Antibody replacements at the surface of a phage tail assembly chaperone

The target is a phage tail tube assembly chaperone from Pediococcus pentosaceus, or possibly one domain of it. The site spans helices and adjoining loops, where acidic side chains mingle with hydrophobic ones.

Target sequence: MAVKINAKILGINKPIEVKESNRNLKLAMKLQIKFAENSEIDSDDAMESITGLLEIEEATTEFISTVLRLNEKQQEELEDLDQEETGDLLQEVLSKLLHLDEAEDEDNGEPVKK

Starting antibody Fv: VH: EVQLQESGPGLVKPSETLSLTCTVSGFSLDTGSTSWVRQPPGKGLEWLGVMLRNGKAYYNSVFKSRLTISKDNSKNQVSLKLSSVTAADTAVYYCARQSILIPTILYWGQGTLVTVSS VL: DIVLTQSPDSLAVSLGERATINCRASESLFKHYLRLLHWFQQKPGQPPKLLIYRVSFRASGIPDRFSGSGSRTDFTLTISSLQAEDVAVYYCHQNKNGVYTFGGGTKVEIK

Predicted structure:
């Protein structure tokens, strides 16, 4: 099974088809766990905040690049996005791949994971 | 299936300690966090605190001086103690689990009413 | 602690009409690419139920008449066509940085 990802913000006009492979689903779940772990931490310590941000940034860009199979040019486009743009793309990938915002009759037509 | 069940005395006398236990099934406490939330009759939700899977707790600053949240992994239980209670502490008390996949509170217990009365 | 201020406190809307609920945070809810603002629905005698997470994503089983939007501090829940089963109290919630909070709630009724 595959989902269609809108990646126009990277200059890719046609939706990218991404397999719902065990590999891609594991990557998505591991990233969600990393976000949950970081949102639970009080970030009053400046060094801890910077370290957490770097870990999230690196994990996020690696996840997007791997799952969307971006070439080097597209990876540079991703690195040039601001944080809000990156967050929007990340949520598009995660929500579609994990079916977090869909019922069976969503407009993308893909089966919903239960 | 994840299930949460609050238990404890329904009636507590003023100035005493309110003590509640949340028994969790369907997951280990080491895999997620558990919050305590209360709702006074006819009023809104008040978040009290969270027990993180690593054993650290965070508390609502209004209640921090009277509140202790603890866990017992062997019993899969999270406990709440609120000291020096008054009638203002009368409320329905919920325990609630934060889901890692949907990173906010997803699972709620049914709640237990605690009345503070002499 | 981050204060969430909801408006209005209560709202009466005719069946089939649009209901709009606002939530304002005392500081930015943006952390690590994400906006950590969520919406809960609570019907009488029930625990709250997750409606919308991270501003705009519907939880499983939530009808598409519910939608969310927002900035980093100002957020909106919209019910595009109010149904009878939507009579409830709606709360915004933030889970940034360990100390979480809820808004004061907005009661939605049929006019």
């Amino acid at each position: 099974m595959a989902v269609k990802i809108n990646a126009k913000i990277l200059g890719i006009n046609k939706p990218i088809e991404v397999k719902e492979s065990n590999r891609n689903l594991k990557l998505a779940m591991k990233l969600q766990i990393k976000f949950a772990e970081n949102s639970e931490i009080d970030s009053d310590d400046a060094m801890e905040s910077i370290t957490g941000l770097l870990e999230i940034e690196e994990a996020t860009t690696e996840f997007i690049s791997t799952v969307l199979r971006l070439n080097e040019k597209q990876q540079e486009e991703l690195e040039d996005l601001d944080q809000e743009e990156t967050g929007d793309l990340l949520q598009e990938v995660l929500s579609k791949l994990l079916h977090l915002d869909e019922a069976e009759d969503e407009d993308n037509g893909e089966p919903v994971k239960k | 299936e994840v299930q949460l069940q609050e238990s404890g005395p329904g009636l507590v006398k003023p100035s005493e300690t309110l003590s509640l236990t949340c028994t969790v099934s369907g997951f280990s406490l080491d895999t997620g966090s558990t919050s305590w939330v209360r709702q006074p009759p006819g009023k809104g939700l008040e978040w009290l605190g969270v027990m993180l899977r690593n054993g650290k707790a965070y508390y609502n600053s209004v209640f921090k001086s009277r509140l202790t949240i603890s866990k017992d992994n062997s019993k899969n239980q999270v406990s709440l103690k609120l000291s020096s209670v008054t009638a203002a502490d009368t409320a329905v008390y919920y325990c609630a689990r934060q889901s890692i996949l949907i990173p906010t509170i997803l699972y709620w217990g049914q709640g237990t009413l605690v009345t503070v009365s002499s | 602690d981050i204060v969430l201020t909801q408006s209005p406190d209560s709202l009466a809307v005719s069946l089939g009409e649009r209901a709009t609920i606002n939530c304002r945070a005392s500081e930015s809810l943006f952390k690590h690419y994400l906006r950590l603002l969520h919406w809960f629905q609570q019907k009488p005698g029930q625990p709250p139920k997750l409606l919308i997470y991270r501003v705009s994503f519907r939880a499983s089983g939530i009808p598409d008449r519910f939608s969310g939007s927002g900035s980093r501090t100002d957020f909106t829940l919209t019910i595009s066509s109010l149904q009878a089963e939507d009579v409830a109290v709606y709360y915004c919630h933030q889970n940034k940085n360990g100390v979480y909070t809820f808004g004061g709630g907005t009661k939605v009724e049929i006019k």

Residues are numbered sequentially along each chain, not by an antibody convention. All structures and outcomes here are computed at the binding interface rather than measured. Each candidate is compared with the parent sequence, the best design up to that point.

The first candidate, heavy-chain Ser33→Arg with light-chain Tyr53→Ile/Phe57→Glu, is predicted to be damaging. In the parent, Ser33 has no stable contact, Tyr53 packs against target Leu100 and hydrogen-bonds to its backbone, and Phe57 rests on target Gln91 and Ser95. The candidate cannot be placed reliably, so the role of each replacement is unresolved.

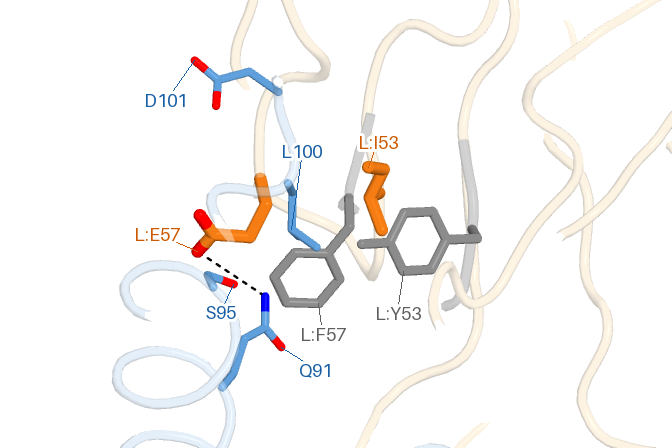
Light-chain Tyr53→Ile/Phe57→Glu near target Gln91, Ser95 and Leu100, with old side chains gray, new ones orange and target residues blue. Throughout, dashed lines are the polar contacts of just the one model drawn; the text goes by what most predictions agree on, which may be fewer bonds.

Heavy-chain Leu52→Trp, in CDR-H2, is superior by the score. Leucine packs against target Glu40 only, whereas tryptophan also reaches Ile41, suggesting that the broad ring covers this loop better. The antibody shifts, and heavy-chain Arg53 and Lys56 gain a backbone hydrogen bond to target Glu40 and a salt bridge to Asp42, respectively. Trp52 is carried forward.

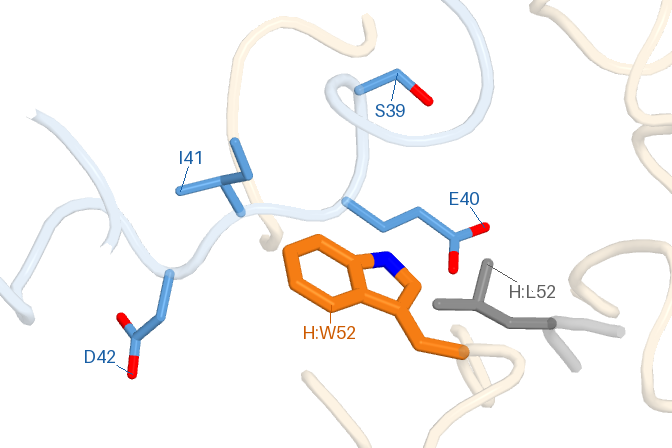
Heavy-chain Leu52→Trp beside target Glu40, Ile41 and Asp42.

Heavy-chain Asn54→Ser with light-chain Leu29→Val is predicted to be advantageous. Neither old residue holds a contact; Ser54 only grazes target Glu40, and Val29 forms nothing lasting. The benefit may be indirect, since the antibody repositions and light-chain Arg35 gains a salt bridge to target Glu84. Both replacements enter the parent sequence.

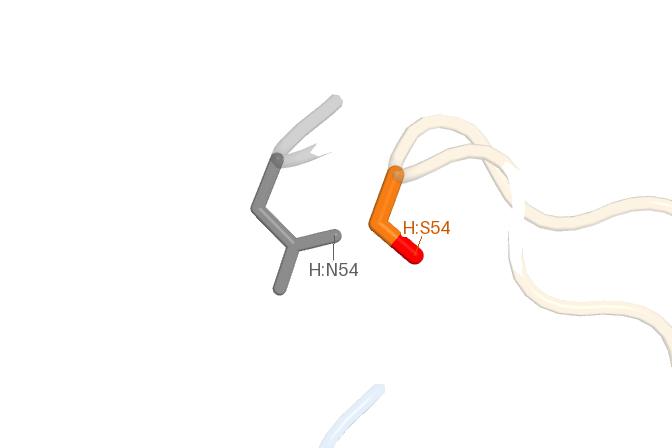
Heavy-chain Asn54→Ser, with no target residue near enough to be drawn.

Heavy-chain Arg53→Thr with light-chain Phe57→Ile is far inferior by the score. In the parent, Arg53 lies against target Glu40 and bonds to it through the backbone, while Phe57 covers target Gln91, Leu94 and Ser95. The candidate yields no dependable placement, leaving the loss unexplained.

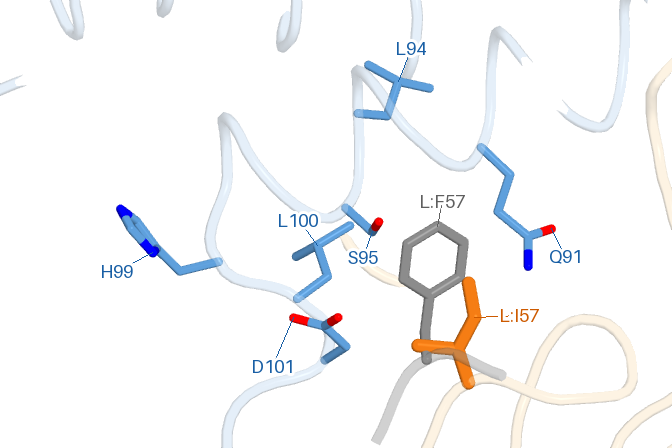
Light-chain Phe57→Ile near target Gln91, Leu94 and Ser95.

In CDR-H3, heavy-chain Ser99→His/Ile100→Phe is predicted to be tolerated, with about the same score. His99 loses serine's faint contact with target Asn108, and Phe100 merely brushes target Ala36, against which isoleucine packs. The added bulk appears to offer nothing, and the parent stays.

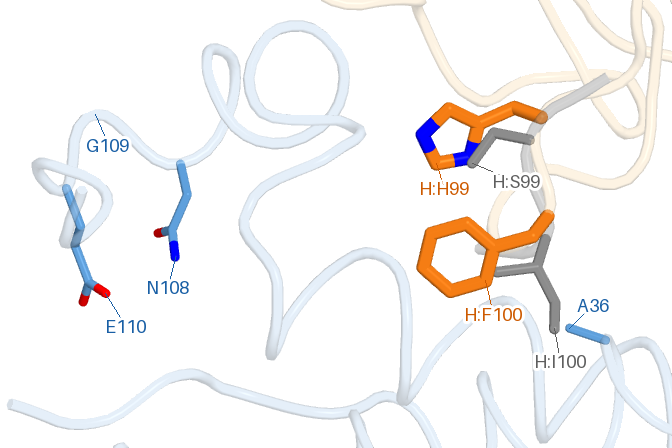
Heavy-chain Ser99→His/Ile100→Phe near target Ala36 and Asn108.

Light-chain Tyr33→Gln, in CDR-L1, is predicted to be severely damaging. Tyrosine nestles among target Ile56, Glu57, Thr60, Gln83, Thr86 and Gly87, whereas glutamine offers only a hydrogen bond to Glu57. A flexible polar side chain apparently cannot stand in for a ring packed between helices.

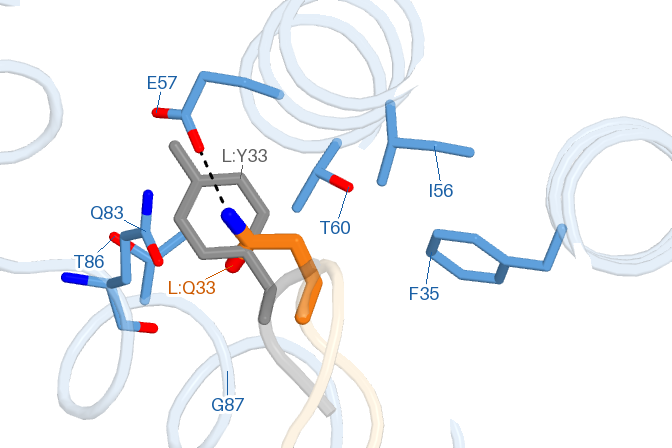
Light-chain Tyr33→Gln among target Ile56, Glu57, Thr60, Gln83, Thr86 and Gly87.

Heavy-chain Tyr58→His with light-chain Arg35→Gly is markedly inferior by the score. The hydrogen bond from Tyr58 to target Asp42 fades to a marginal contact, and glycine forfeits arginine's salt bridges to target Glu84 and Asp88. Lost charge pairing is a plausible cause, although the two replacements are not separated.

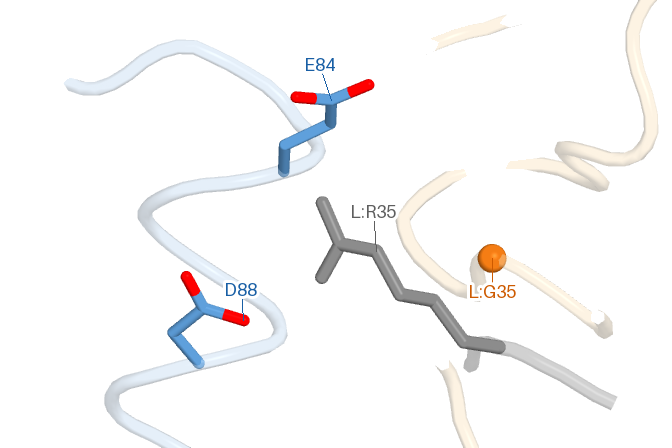
Light-chain Arg35→Gly opposite target Glu84 and Asp88.

Heavy-chain Ile100→Leu with light-chain Phe57→Ile is superior by the score. Leu100 keeps the packing on target Ala36. As the antibody shifts, Ile57 retains target Gln91 but exchanges Leu94 and Ser95 for Leu100 and Asp101, and light-chain Arg58 gains a backbone hydrogen bond to that aspartate. Both replacements are kept. Because Ile57 also appears in an earlier, much poorer candidate, its effect seems to depend on its companions.

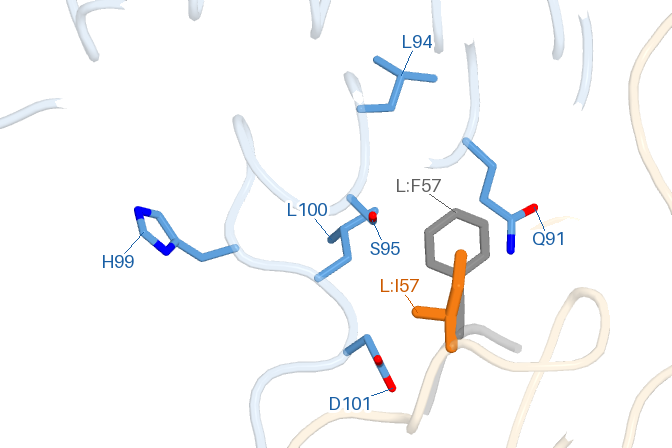
Light-chain Phe57→Ile near target Gln91, Leu100 and Asp101.

Heavy-chain Trp52→Gln with light-chain Arg54→Leu/Arg58→Phe is predicted to be highly damaging. In the parent, Trp52 covers target Glu40 and Ile41, Arg54 bonds through its backbone to target Gln91, and Arg58 forms hydrogen bonds and a salt bridge with target Asp101. No reliable complex emerges, perhaps because a ring and two positive charges are removed together from an acidic site.

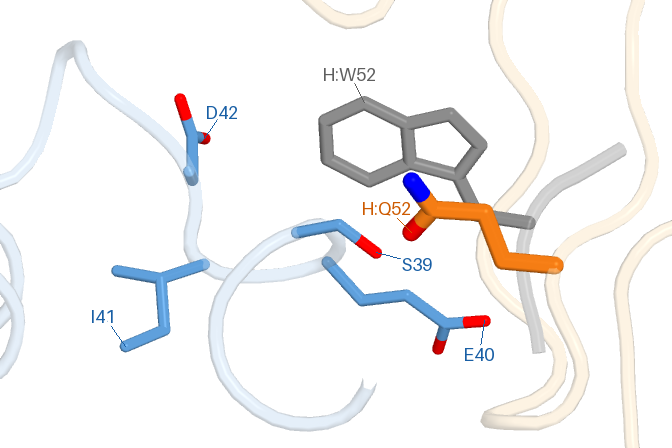
Heavy-chain Trp52→Gln beside target Glu40 and Ile41.

Heavy-chain Pro103→Leu with light-chain His32→Asn/Ala59→Asp is predicted to be advantageous. Unlike proline, Leu103 lightly touches target Phe35, Ala36 and Ser39. Asn32 trades histidine's packing on target Leu53 for weak contacts with Phe35, Asn38, Leu53 and Ile56. Asp59 forms a salt bridge with target Lys114, where alanine has no contact. That charge pair may contribute, but it is not tested alone. All three join the parent sequence.

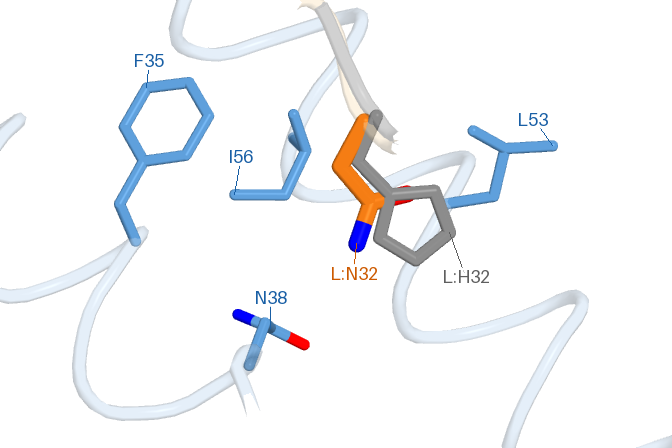
Light-chain His32→Asn near target Phe35, Asn38, Leu53 and Ile56.

Heavy-chain Arg53→Thr/Leu101→Arg is inferior by the score. Threonine gives up arginine's salt bridge to target Glu40 and its bond to the Ala36 backbone, but still packs and hydrogen-bonds with Glu40. Arg101 loses leucine's packing on target Lys114, possibly because like charges repel, and finds no other stable partner.

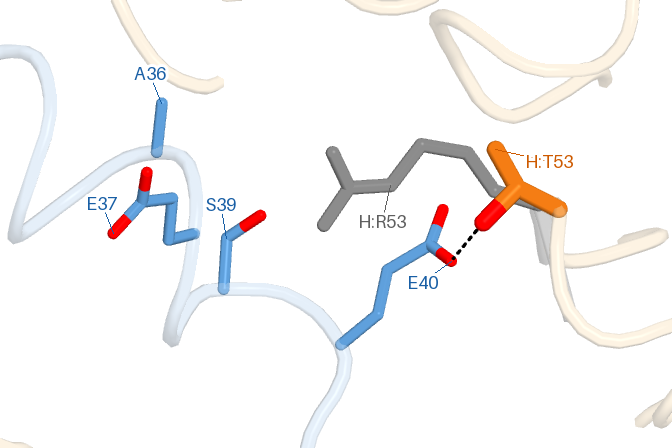
Heavy-chain Arg53→Thr near target Ala36 and Glu40.

Heavy-chain Arg53→Ser with light-chain Ile57→Thr is predicted to be strongly damaging. Serine scarcely reaches target Glu40, losing arginine's bonds. Thr57 hydrogen-bonds to target Gln91 and stays against Asp101, but no longer packs on target Leu100. The antibody moves, and the salt bridge from light-chain Arg35 to target Glu84 breaks. Smaller polar side chains may leave both regions underpacked.

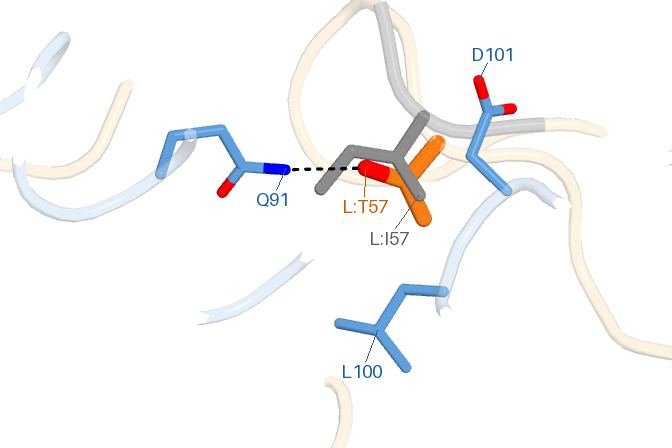
Light-chain Ile57→Thr near target Gln91, Leu100 and Asp101.

Heavy-chain Arg53→Thr/Leu101→Arg with light-chain Gly98→Leu is inferior by the score. Thr53 again holds target Glu40. This time Arg101 forms a salt bridge with target Asp105, and Leu98 adds packing on Asp42 that glycine lacks. These gains seem not to offset lost packing on target Lys114, Glu84 and Asp101.

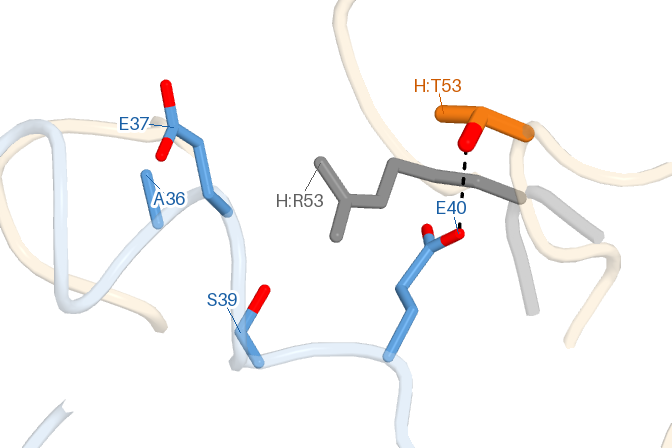
Heavy-chain Arg53→Thr beside target Ala36, Ser39 and Glu40.

Heavy-chain Tyr58→Trp/Leu106→Ile is predicted to be damaging. Tryptophan packs on target Asp42, which tyrosine only skims in this parent, but Ile106 loses leucine's contact with target Lys114. The lysine's hydrocarbon stem may be a useful packing surface, though neither replacement is examined separately.

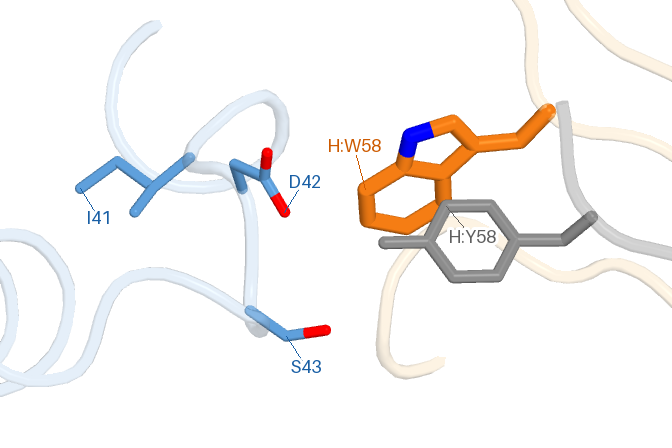
Heavy-chain Tyr58→Trp near target Ile41, Asp42 and Ser43.

Heavy-chain Arg53→Thr alone is predicted to be tolerated, scoring about level with the parent, which is retained. Threonine's packing and hydrogen bonds with target Glu40 apparently compensate for the lost salt bridge. This points to Leu101→Arg as the likely liability when the two are combined.

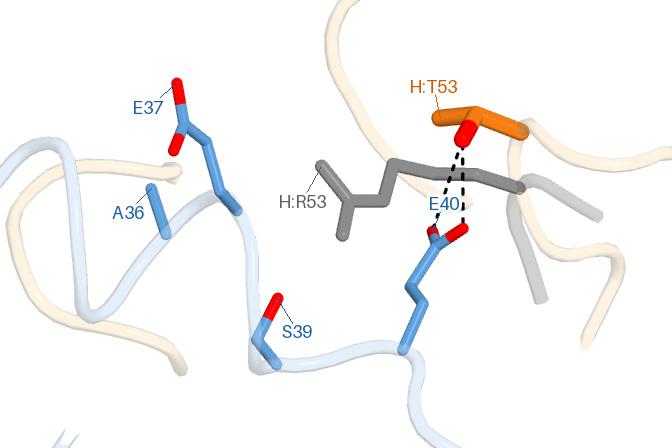
Heavy-chain Arg53→Thr next to target Glu37, Ser39 and Glu40.

The best design carries heavy-chain Leu52→Trp/Asn54→Ser/Ile100→Leu/Pro103→Leu and light-chain Leu29→Val/His32→Asn/Phe57→Ile/Ala59→Asp. It is far superior to the start by the score, and its interface is predicted with confidence.

Final sequence: VH: EVQLQESGPGLVKPSETLSLTCTVSGFSLDTGSTSWVRQPPGKGLEWLGVMWRSGKAYYNSVFKSRLTISKDNSKNQVSLKLSSVTAADTAVYYCARQSLLILTILYWGQGTLVTVSS VL: DIVLTQSPDSLAVSLGERATINCRASESVFKNYLRLLHWFQQKPGQPPKLLIYRVSIRDSGIPDRFSGSGSRTDFTLTISSLQAEDVAVYYCHQNKNGVYTFGGGTKVEIK

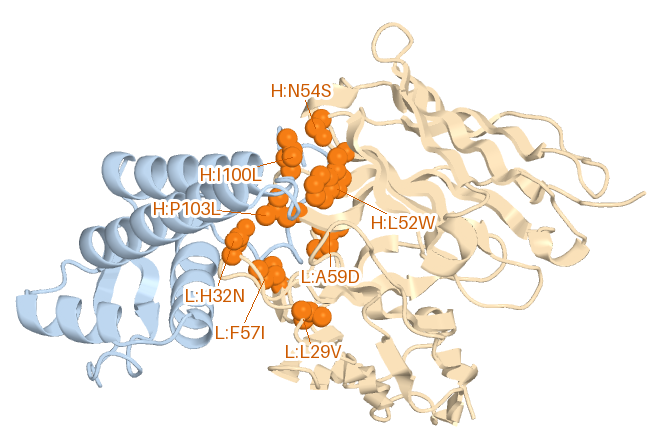
The final complex, with the target pale blue, the antibody pale orange and side chains that differ from the start as orange spheres.

The predictions favor two aromatic anchors, each supported by a single replacement: light-chain Tyr33 between the target helices, and heavy-chain Trp52 on target Glu40 and Ile41. Heavy-chain position 53 accepts arginine or threonine, both of which hold Glu40. The remaining preferences rest on combined replacements and modelled contacts. Positive side chains suit the acidic patches, with heavy-chain Lys56 facing target Asp42 and Asp44, light-chain Arg35 and Arg72 facing Glu84, and light-chain Arg58 facing Asp101. Target Lys114 instead suits light-chain Asp59 and heavy-chain Leu101 and Leu106, while light-chain Ile57 supplies nonpolar packing on target Leu100. The predictions disfavor exchanging the anchor rings for glutamine, stripping the light-chain arginines, or placing arginine at heavy-chain position 101, next to target Lys114.